Nanobody variants against a Paraburkholderia plasmid stabilization protein

The target is a plasmid stabilization protein from Paraburkholderia: MTHRVVILESAEDDIREIRRYVVSQFGQNTWSQTWSTLKQTIRRLADFPDSGGRVDELRELNMIQFRQVISGANRVVYQVADDMVYVHVVCDSRMDLTALLHRRLLRSI

The starting binder is this nanobody, numbered sequentially rather than by an antibody scheme: QLQLVESGGGLVQAGGSMRLSCAASRNVGFDIMGWHRQAPGKQRELVAKIWQGLTLYADSVKGRFTISRDNTKNTVYLQMNSLKVEDTAVYYCAALLTVTGKSYWGQGTQVTVSS

In silico complex, binder last:
């Protein structure tokens, strides 16, 4: 069964930040390759929603619904619900994910 | 459209406990859910928020209140222990939908803490 992939507003913001950084530091060609790889990785989740691995730091917080896939130096953190895949985070794979999510919750309603 | 209905409010003595419930009209399992309150003559203030297993509390309620959720019932709870007269307020359930960014609010439930 093919899933519909939705990139949440927070993840779209993440992608924009990566684009700014990559273009600034490495140029447009590097960004084009990064984006191509990232798009392919995200699109593949429509057919292989369960292909992502554990997110160990979130499982320690009993947030077991999240999975991650790697795209170069970045990771894509997502959740599968029904026939949907929700992309929550795109970040450098070394980034402190728990701190990132806590800051997002603090800034919410 | 999402509807949120609070219940469980009422009169309680200081030092007592009470649990509020917020029933959502549909699945809110990956949305940010929260409780706010408004005391007479005051601005509405955050009480607690939950997203998945991550929680955040106002300083005034830390250690006394616990937010939780049961996704099988589309319900969010606020367990309030060691209640104080200062906790008297109308308590509102809120949802922020992660897909759209749109927020929804319940109509509120009155909590009155007597000395």

Every structure here, and every gain, loss or tie, is computed rather than measured.

1. With the starting nanobody as the template, the running best against which an edit is judged, what does L54V in CDR2 do? Predicted binding is reduced, and the template stays. Leu54 rests against the target's helical residues Leu101, His102 and Leu105, whereas the valine variant cannot be placed reliably. Valine is also hydrophobic, but it may be too short to reach this surface.

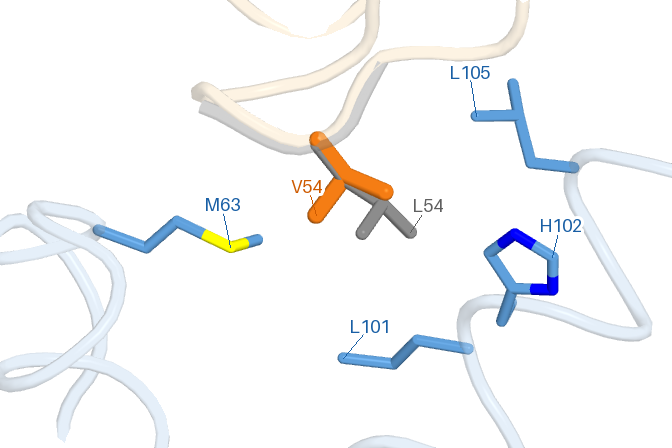
L54V is laid onto the template's pose, with the old side chain in gray, the new one in orange and target Met63, Leu101, His102 and Leu105 in blue. Each close-up shows one of several predicted models, with close polar atoms joined by dashes; the text counts only contacts that most of the models share.

2. How does L56F, further along CDR2, compare with the template? It scores about level and is not kept. Leucine and phenylalanine both lie against target Leu105 and Leu106, so this patch seems to accept an aromatic ring without rewarding the extra bulk.

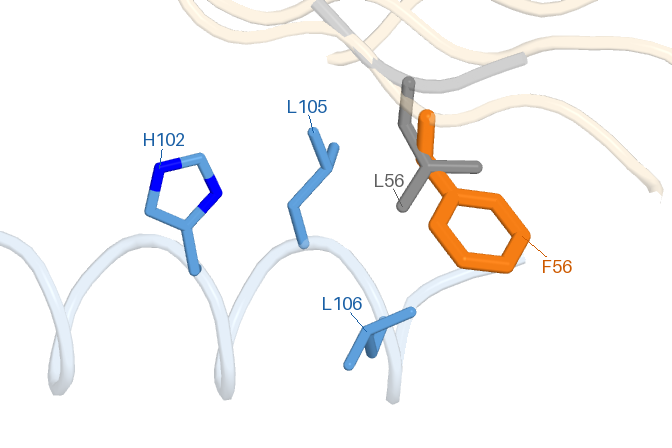
L56F is shown beside target His102, Leu105 and Leu106.

3. What happens when W51L replaces the tryptophan in CDR2? The variant underperforms in silico, so Trp51 stays. Its broad ring system spans target Met63, Phe66 and Leu101, bridging a loop and a helix. Leucine probably cannot cover that hydrophobic surface, although the variant yields no dependable pose in which to check.

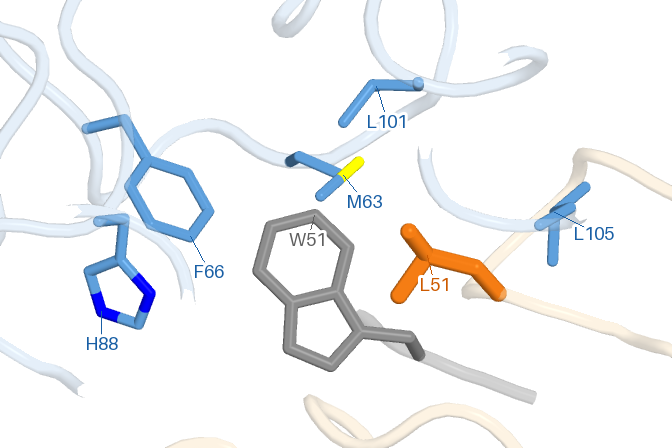
W51L appears among target Met63, Phe66, His88, Leu101 and Leu105.

4. How does L54I, which exchanges a CDR2 leucine for its isomer, fare? It is computed to be unfavorable and is dropped. Leu54 meets target Leu101, His102 and Leu105, but with isoleucine the binder's placement is uncertain. Isoleucine matches leucine in size and, like valine, branches next to the backbone, which suggests that shape matters here.

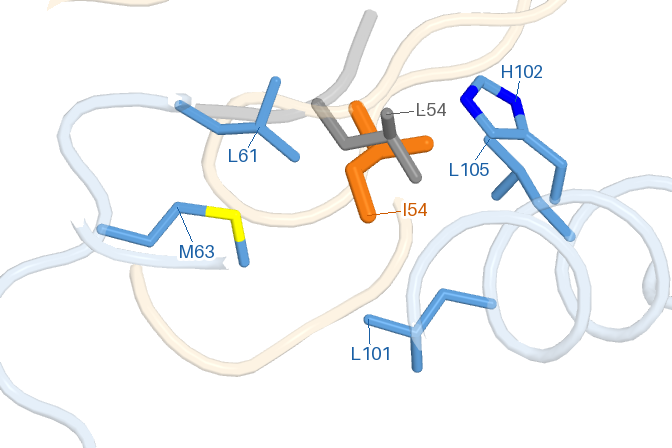
L54I is drawn with target Leu61, Met63, Leu101, His102 and Leu105.

5. What is the effect of F30L in CDR1? Predicted binding is greatly improved, and this variant becomes the template. Phe30 lies against target Gln79 and Ala81, while Leu30 settles against Tyr86 on a target strand. The smaller, more flexible side chain may fit this surface better than a rigid ring. The gain comes even though binder Lys49 loses its hydrogen bond to the backbone of target Ile109.

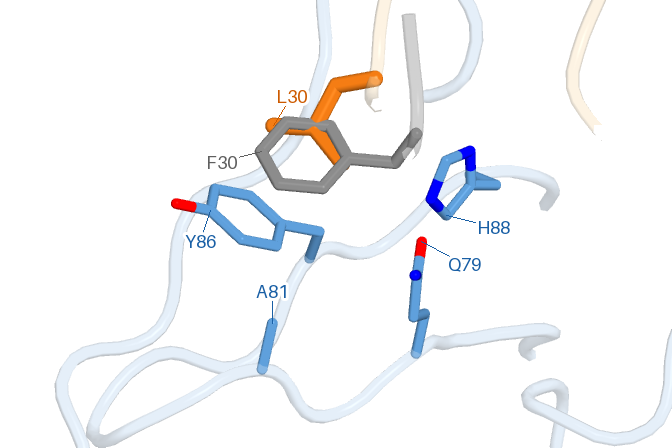
F30L is shown near target Gln79, Ala81, Tyr86 and His88.

6. What follows from T98L in CDR3? It scores above the template and is carried forward. Leu98 keeps the backbone-to-backbone hydrogen bond that Thr98 makes with target Glu9 and adds side-chain contact with target Leu8. This pairing of leucines plausibly explains the gain, though other contacts also move. Binder Leu54 trades target His102 and Leu105 for Met63, and binder Leu96 leaves target Ser108.

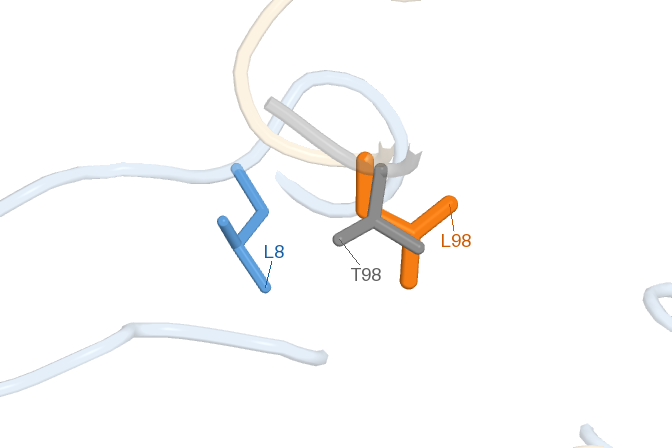
T98L is pictured next to target Leu8.

7. What comes of giving a CDR2 glycine a side chain, with G53M? The edit is computed to be favorable and joins the template. Gly53 only grazes Met63 in a target loop, whereas Met53 nestles against it. A long, flexible, nonpolar side chain likely buries surface that glycine leaves open.

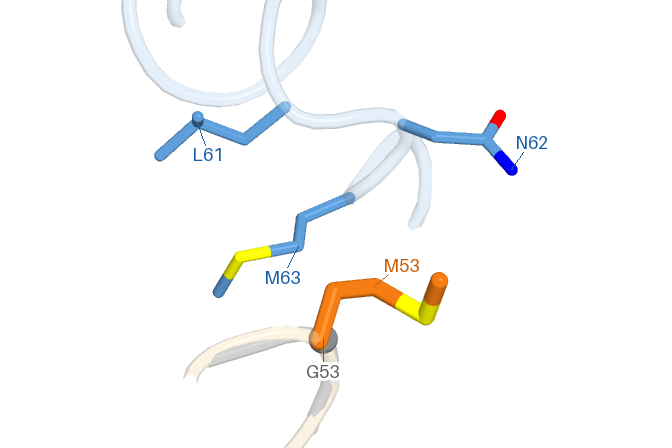
G53M is seen with target Leu61, Asn62 and Met63.

8. Where does S103V in CDR3 rank? Predicted binding is essentially unchanged, and the template keeps Ser103. Valine turns a marginal contact with target Ile109 into a fuller one. That residue already touches binder Lys49 and Leu96, so further coverage may be worth little.

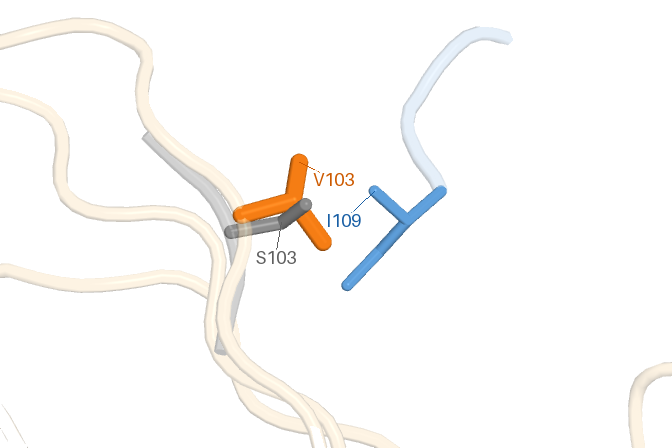
S103V is shown alongside target Ile109.

9. How does the design respond to G101N in CDR3? It roughly ties with the template, which stays. Binder Gly101 hardly reaches target Glu9, while Asn101 lies against it, and binder Val99 gains contact with target Tyr86. However, the backbone hydrogen bond between binder Leu98 and target Glu9 is lost, so the gains and the loss may cancel.

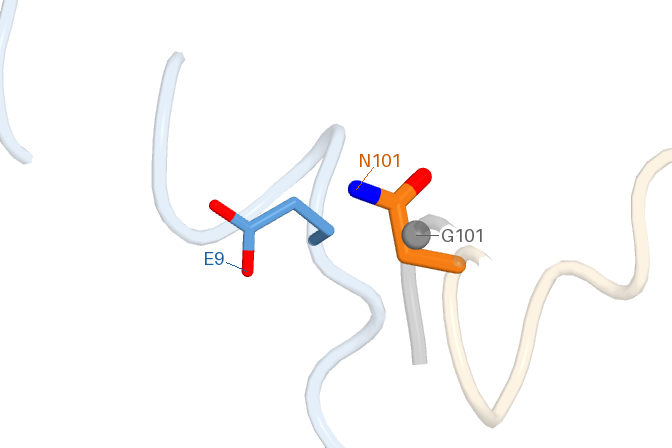
G101N is drawn beside target Glu9.

10. What does an aromatic ring do in CDR3, with L98Y? The variant scores below the template, so Leu98 remains. Tyrosine preserves the contact with target Leu8 and the backbone bond with Glu9, and it also reaches target Ser10. Binder Lys49 even regains its bond to the backbone of target Ile109. These contacts do not explain the decline, and they show that touching more of the target need not raise a design's rank.

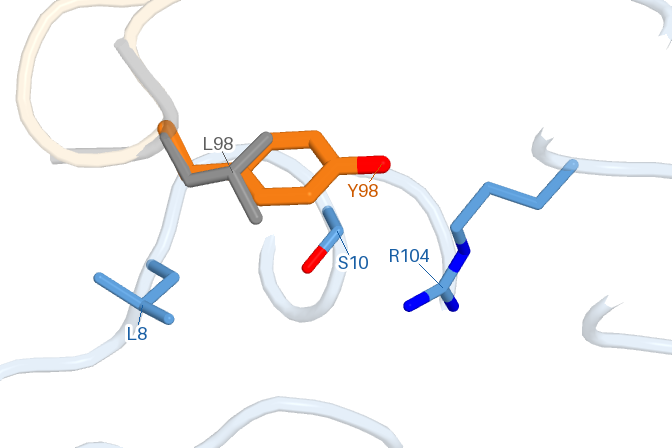
L98Y appears with target Leu8, Ser10 and Arg104.

11. What is the result of G101H in CDR3? It is computed to be about neutral and is not adopted. Histidine leans on target Glu9, which glycine only brushes, while binder Met53 picks up target Asn62 and binder Val99 picks up target Tyr86. As with asparagine, binder Leu98 loses its backbone bond to Glu9, possibly offsetting the added contacts.

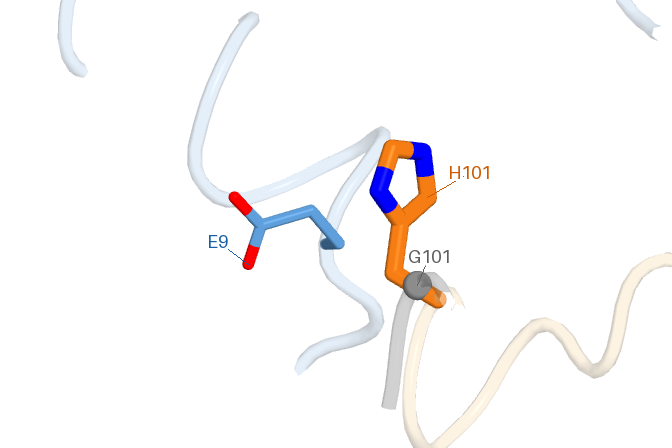
G101H is pictured with target Glu9.

12. How does G101L, at the same CDR3 position, turn out? Predicted binding is reduced, and glycine stays. Leucine also makes fuller contact with target Glu9, with no changes seen elsewhere. Unlike asparagine and histidine, it offers a charged glutamate only nonpolar surface, which may hinder that residue's hydration without supplying a polar partner.

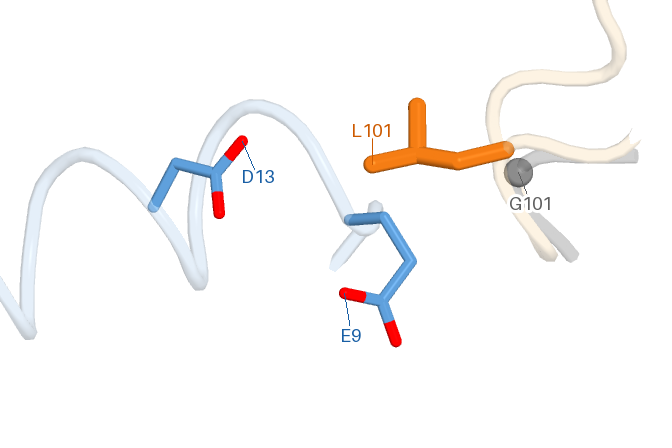
G101L is shown near target Glu9 and Asp13.

13. What does L96F, earlier in CDR3, do to the ranking? It underperforms the template in silico and is set aside. Both leucine and phenylalanine touch target Ile109, so the contacts give no clear reason. The ring may simply fit less comfortably beside the end of the target chain.

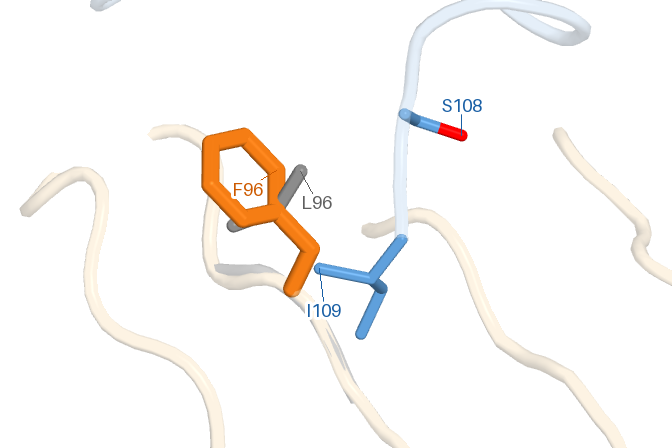
L96F is seen beside target Ser108 and Ile109.

14. What happens when L30A shortens the CDR1 leucine? The variant scores far below the template, and Leu30 is retained. Alanine loses target Tyr86 and finds no consistent partner in its place. Binder Trp51 also parts from target His88, and binder Leu98 from target Leu8. Leu30 thus appears to help seat the other binding loops as well as making its own contact.

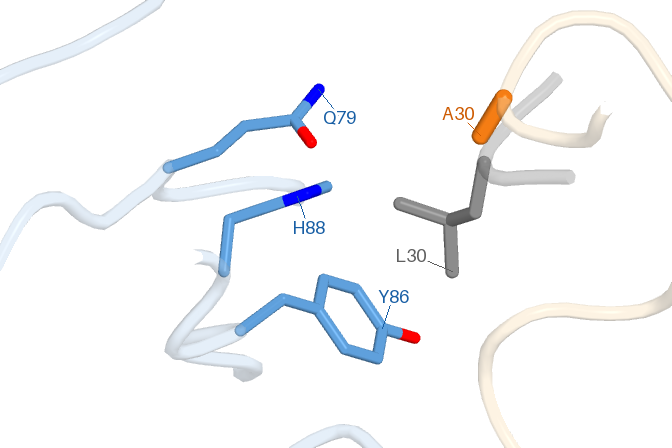
L30A is drawn with target Gln79, Tyr86 and His88.

15. How does a charge reversal in CDR2, K49E, play out? It is computed to be strongly unfavorable, so lysine stays. Lys49 hydrogen-bonds to the backbone of target Leu105, Leu106 and Ser108 and to the Ser108 side chain, while lying against Leu105 and Ile109. No trustworthy pose emerges for the glutamate variant. Backbone carbonyls at the end of a helix suit a positive hydrogen-bond donor and would probably repel a carboxylate.

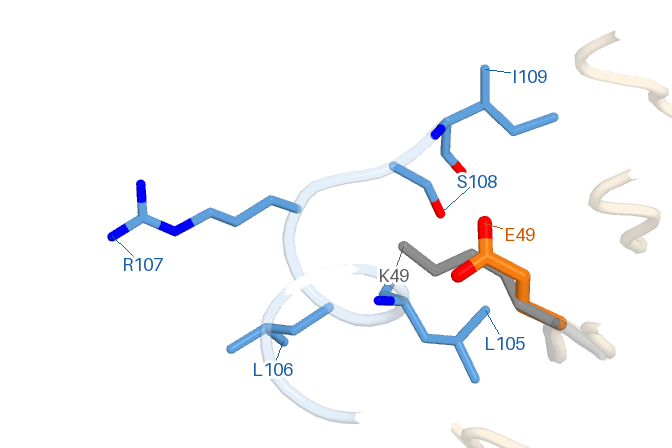
K49E is laid onto the template's pose beside target Leu105, Leu106, Arg107, Ser108 and Ile109.

16. What does the CDR2 edit W51L do now that the template carries Leu30, Met53 and Leu98? Predicted binding is sharply reduced, and the edit is again discarded. Trp51 touches target Met63, Phe66, His88 and Leu101, whereas Leu51 reaches only Met63 and Leu105, and the binder shifts position. Its Leu30 moves from target Tyr86 to Leu58, its Ile32 leaves target Ser108, and its Lys49 loses the bond to the backbone of target Leu106. New contacts from binder Leu2 to target Glu9 and from binder Asn27 to target Leu8 evidently do not compensate. Tryptophan seems to hold the whole arrangement in place.

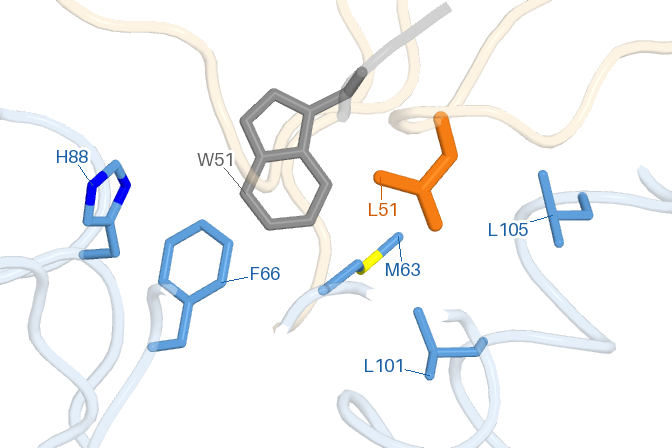
W51L is shown with target Met63, Phe66, His88, Leu101 and Leu105.

17. How does a neutral polar side chain perform in CDR2, with K49Q? It underperforms by a wide margin in silico, leaving Lys49 in place. Glutamine still touches target Leu105 and Ile109 and bonds to their backbones, but it lacks lysine's bonds to Leu106 and Ser108. Meanwhile, binder His36 and Ala94 gain contact with target Ile109, and binder Leu96 with Ser108. Together with K49E, this suggests that the site depends on lysine's positive charge, its reach, or both.

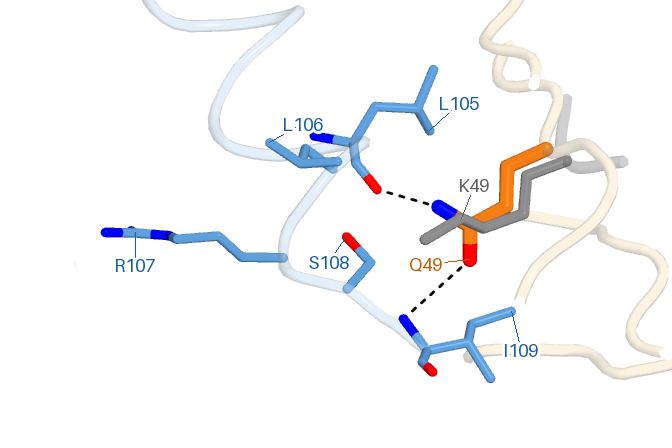
K49Q appears beside target Leu105, Leu106, Arg107, Ser108 and Ile109.

18. What about exchanging one aromatic residue for another in CDR2, with W51F? The variant scores far below the template and is not kept. Phe51 retains target His88 but loses the tryptophan's contacts with Met63, Phe66 and Leu101. Since leucine also falls short, the likely requirement is the breadth of tryptophan's fused rings, beyond being aromatic or hydrophobic.

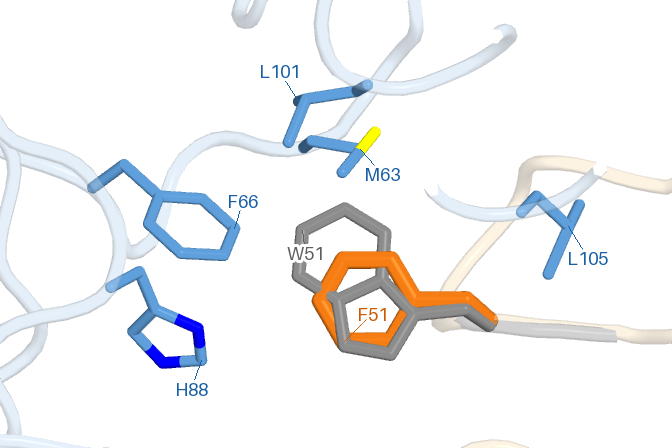
W51F is pictured among target Met63, Phe66, His88, Leu101 and Leu105.

19. What does L56V in CDR2 change? Predicted binding is about the same, and the template stands. Valine keeps leucine's contacts with target Leu105 and Leu106, although binder Lys49 loses its bond to the side chain of target Ser108. With phenylalanine also tolerated, position 56 seems to accept hydrophobic residues of quite different sizes.

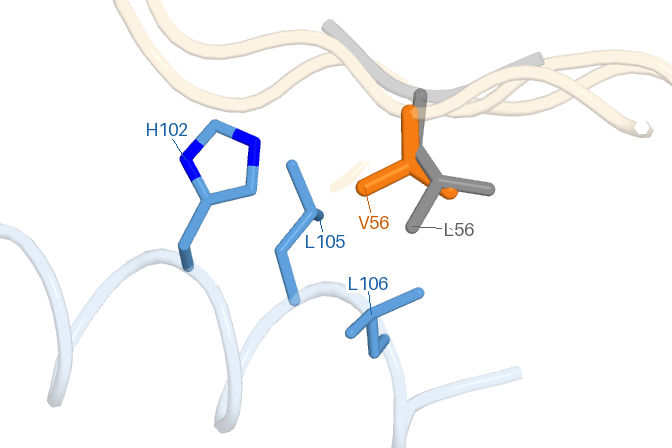
L56V is drawn near target His102, Leu105 and Leu106.

The best design overall is the template from trial 7, which carries F30L, G53M and T98L. It scores far above the starting nanobody, and its interface is predicted with confidence. Its sequence is: QLQLVESGGGLVQAGGSMRLSCAASRNVGLDIMGWHRQAPGKQRELVAKIWQMLTLYADSVKGRFTISRDNTKNTVYLQMNSLKVEDTAVYYCAALLLVTGKSYWGQGTQVTVSS

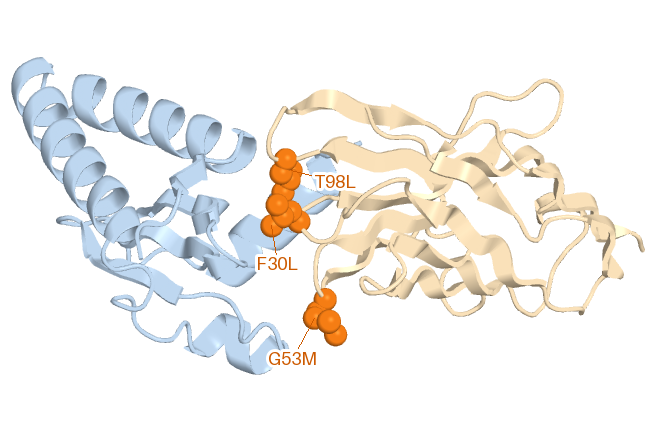
The whole final complex is shown with the target in pale blue, the binder in pale orange and the side chains that differ from the start as orange spheres.

Against this target, the predictions favor a mostly hydrophobic interface anchored by CDR2. Binder position 49 calls for lysine, which bonds to the backbone where the target's last helix ends. Position 51 calls for tryptophan, which spans target Met63, Phe66, His88 and Leu101. Around these, the predictions favor flexible nonpolar side chains: Leu30 against target Tyr86, Met53 against target Met63, and Leu98 against target Leu8, with its backbone bonded to Glu9. Leucine is also preferred at 54, on target Leu101, and at 96, on target Ile109. Binder Ile32, His36, Gln52 and Val99 make contacts in the final model too, but no trial tests them.

The predictions leave more freedom at binder position 56, where leucine, valine and phenylalanine rank alike, at 103, which takes serine or valine, and at 101, which takes glycine, asparagine or histidine. They disfavor removing the positive charge at 49, shrinking 51, placing valine or isoleucine at 54, and putting leucine at 101 beside target Glu9. They also disfavor cutting position 30 back to alanine, or using the aromatic residues tried at 30, 96 and 98 in place of leucine.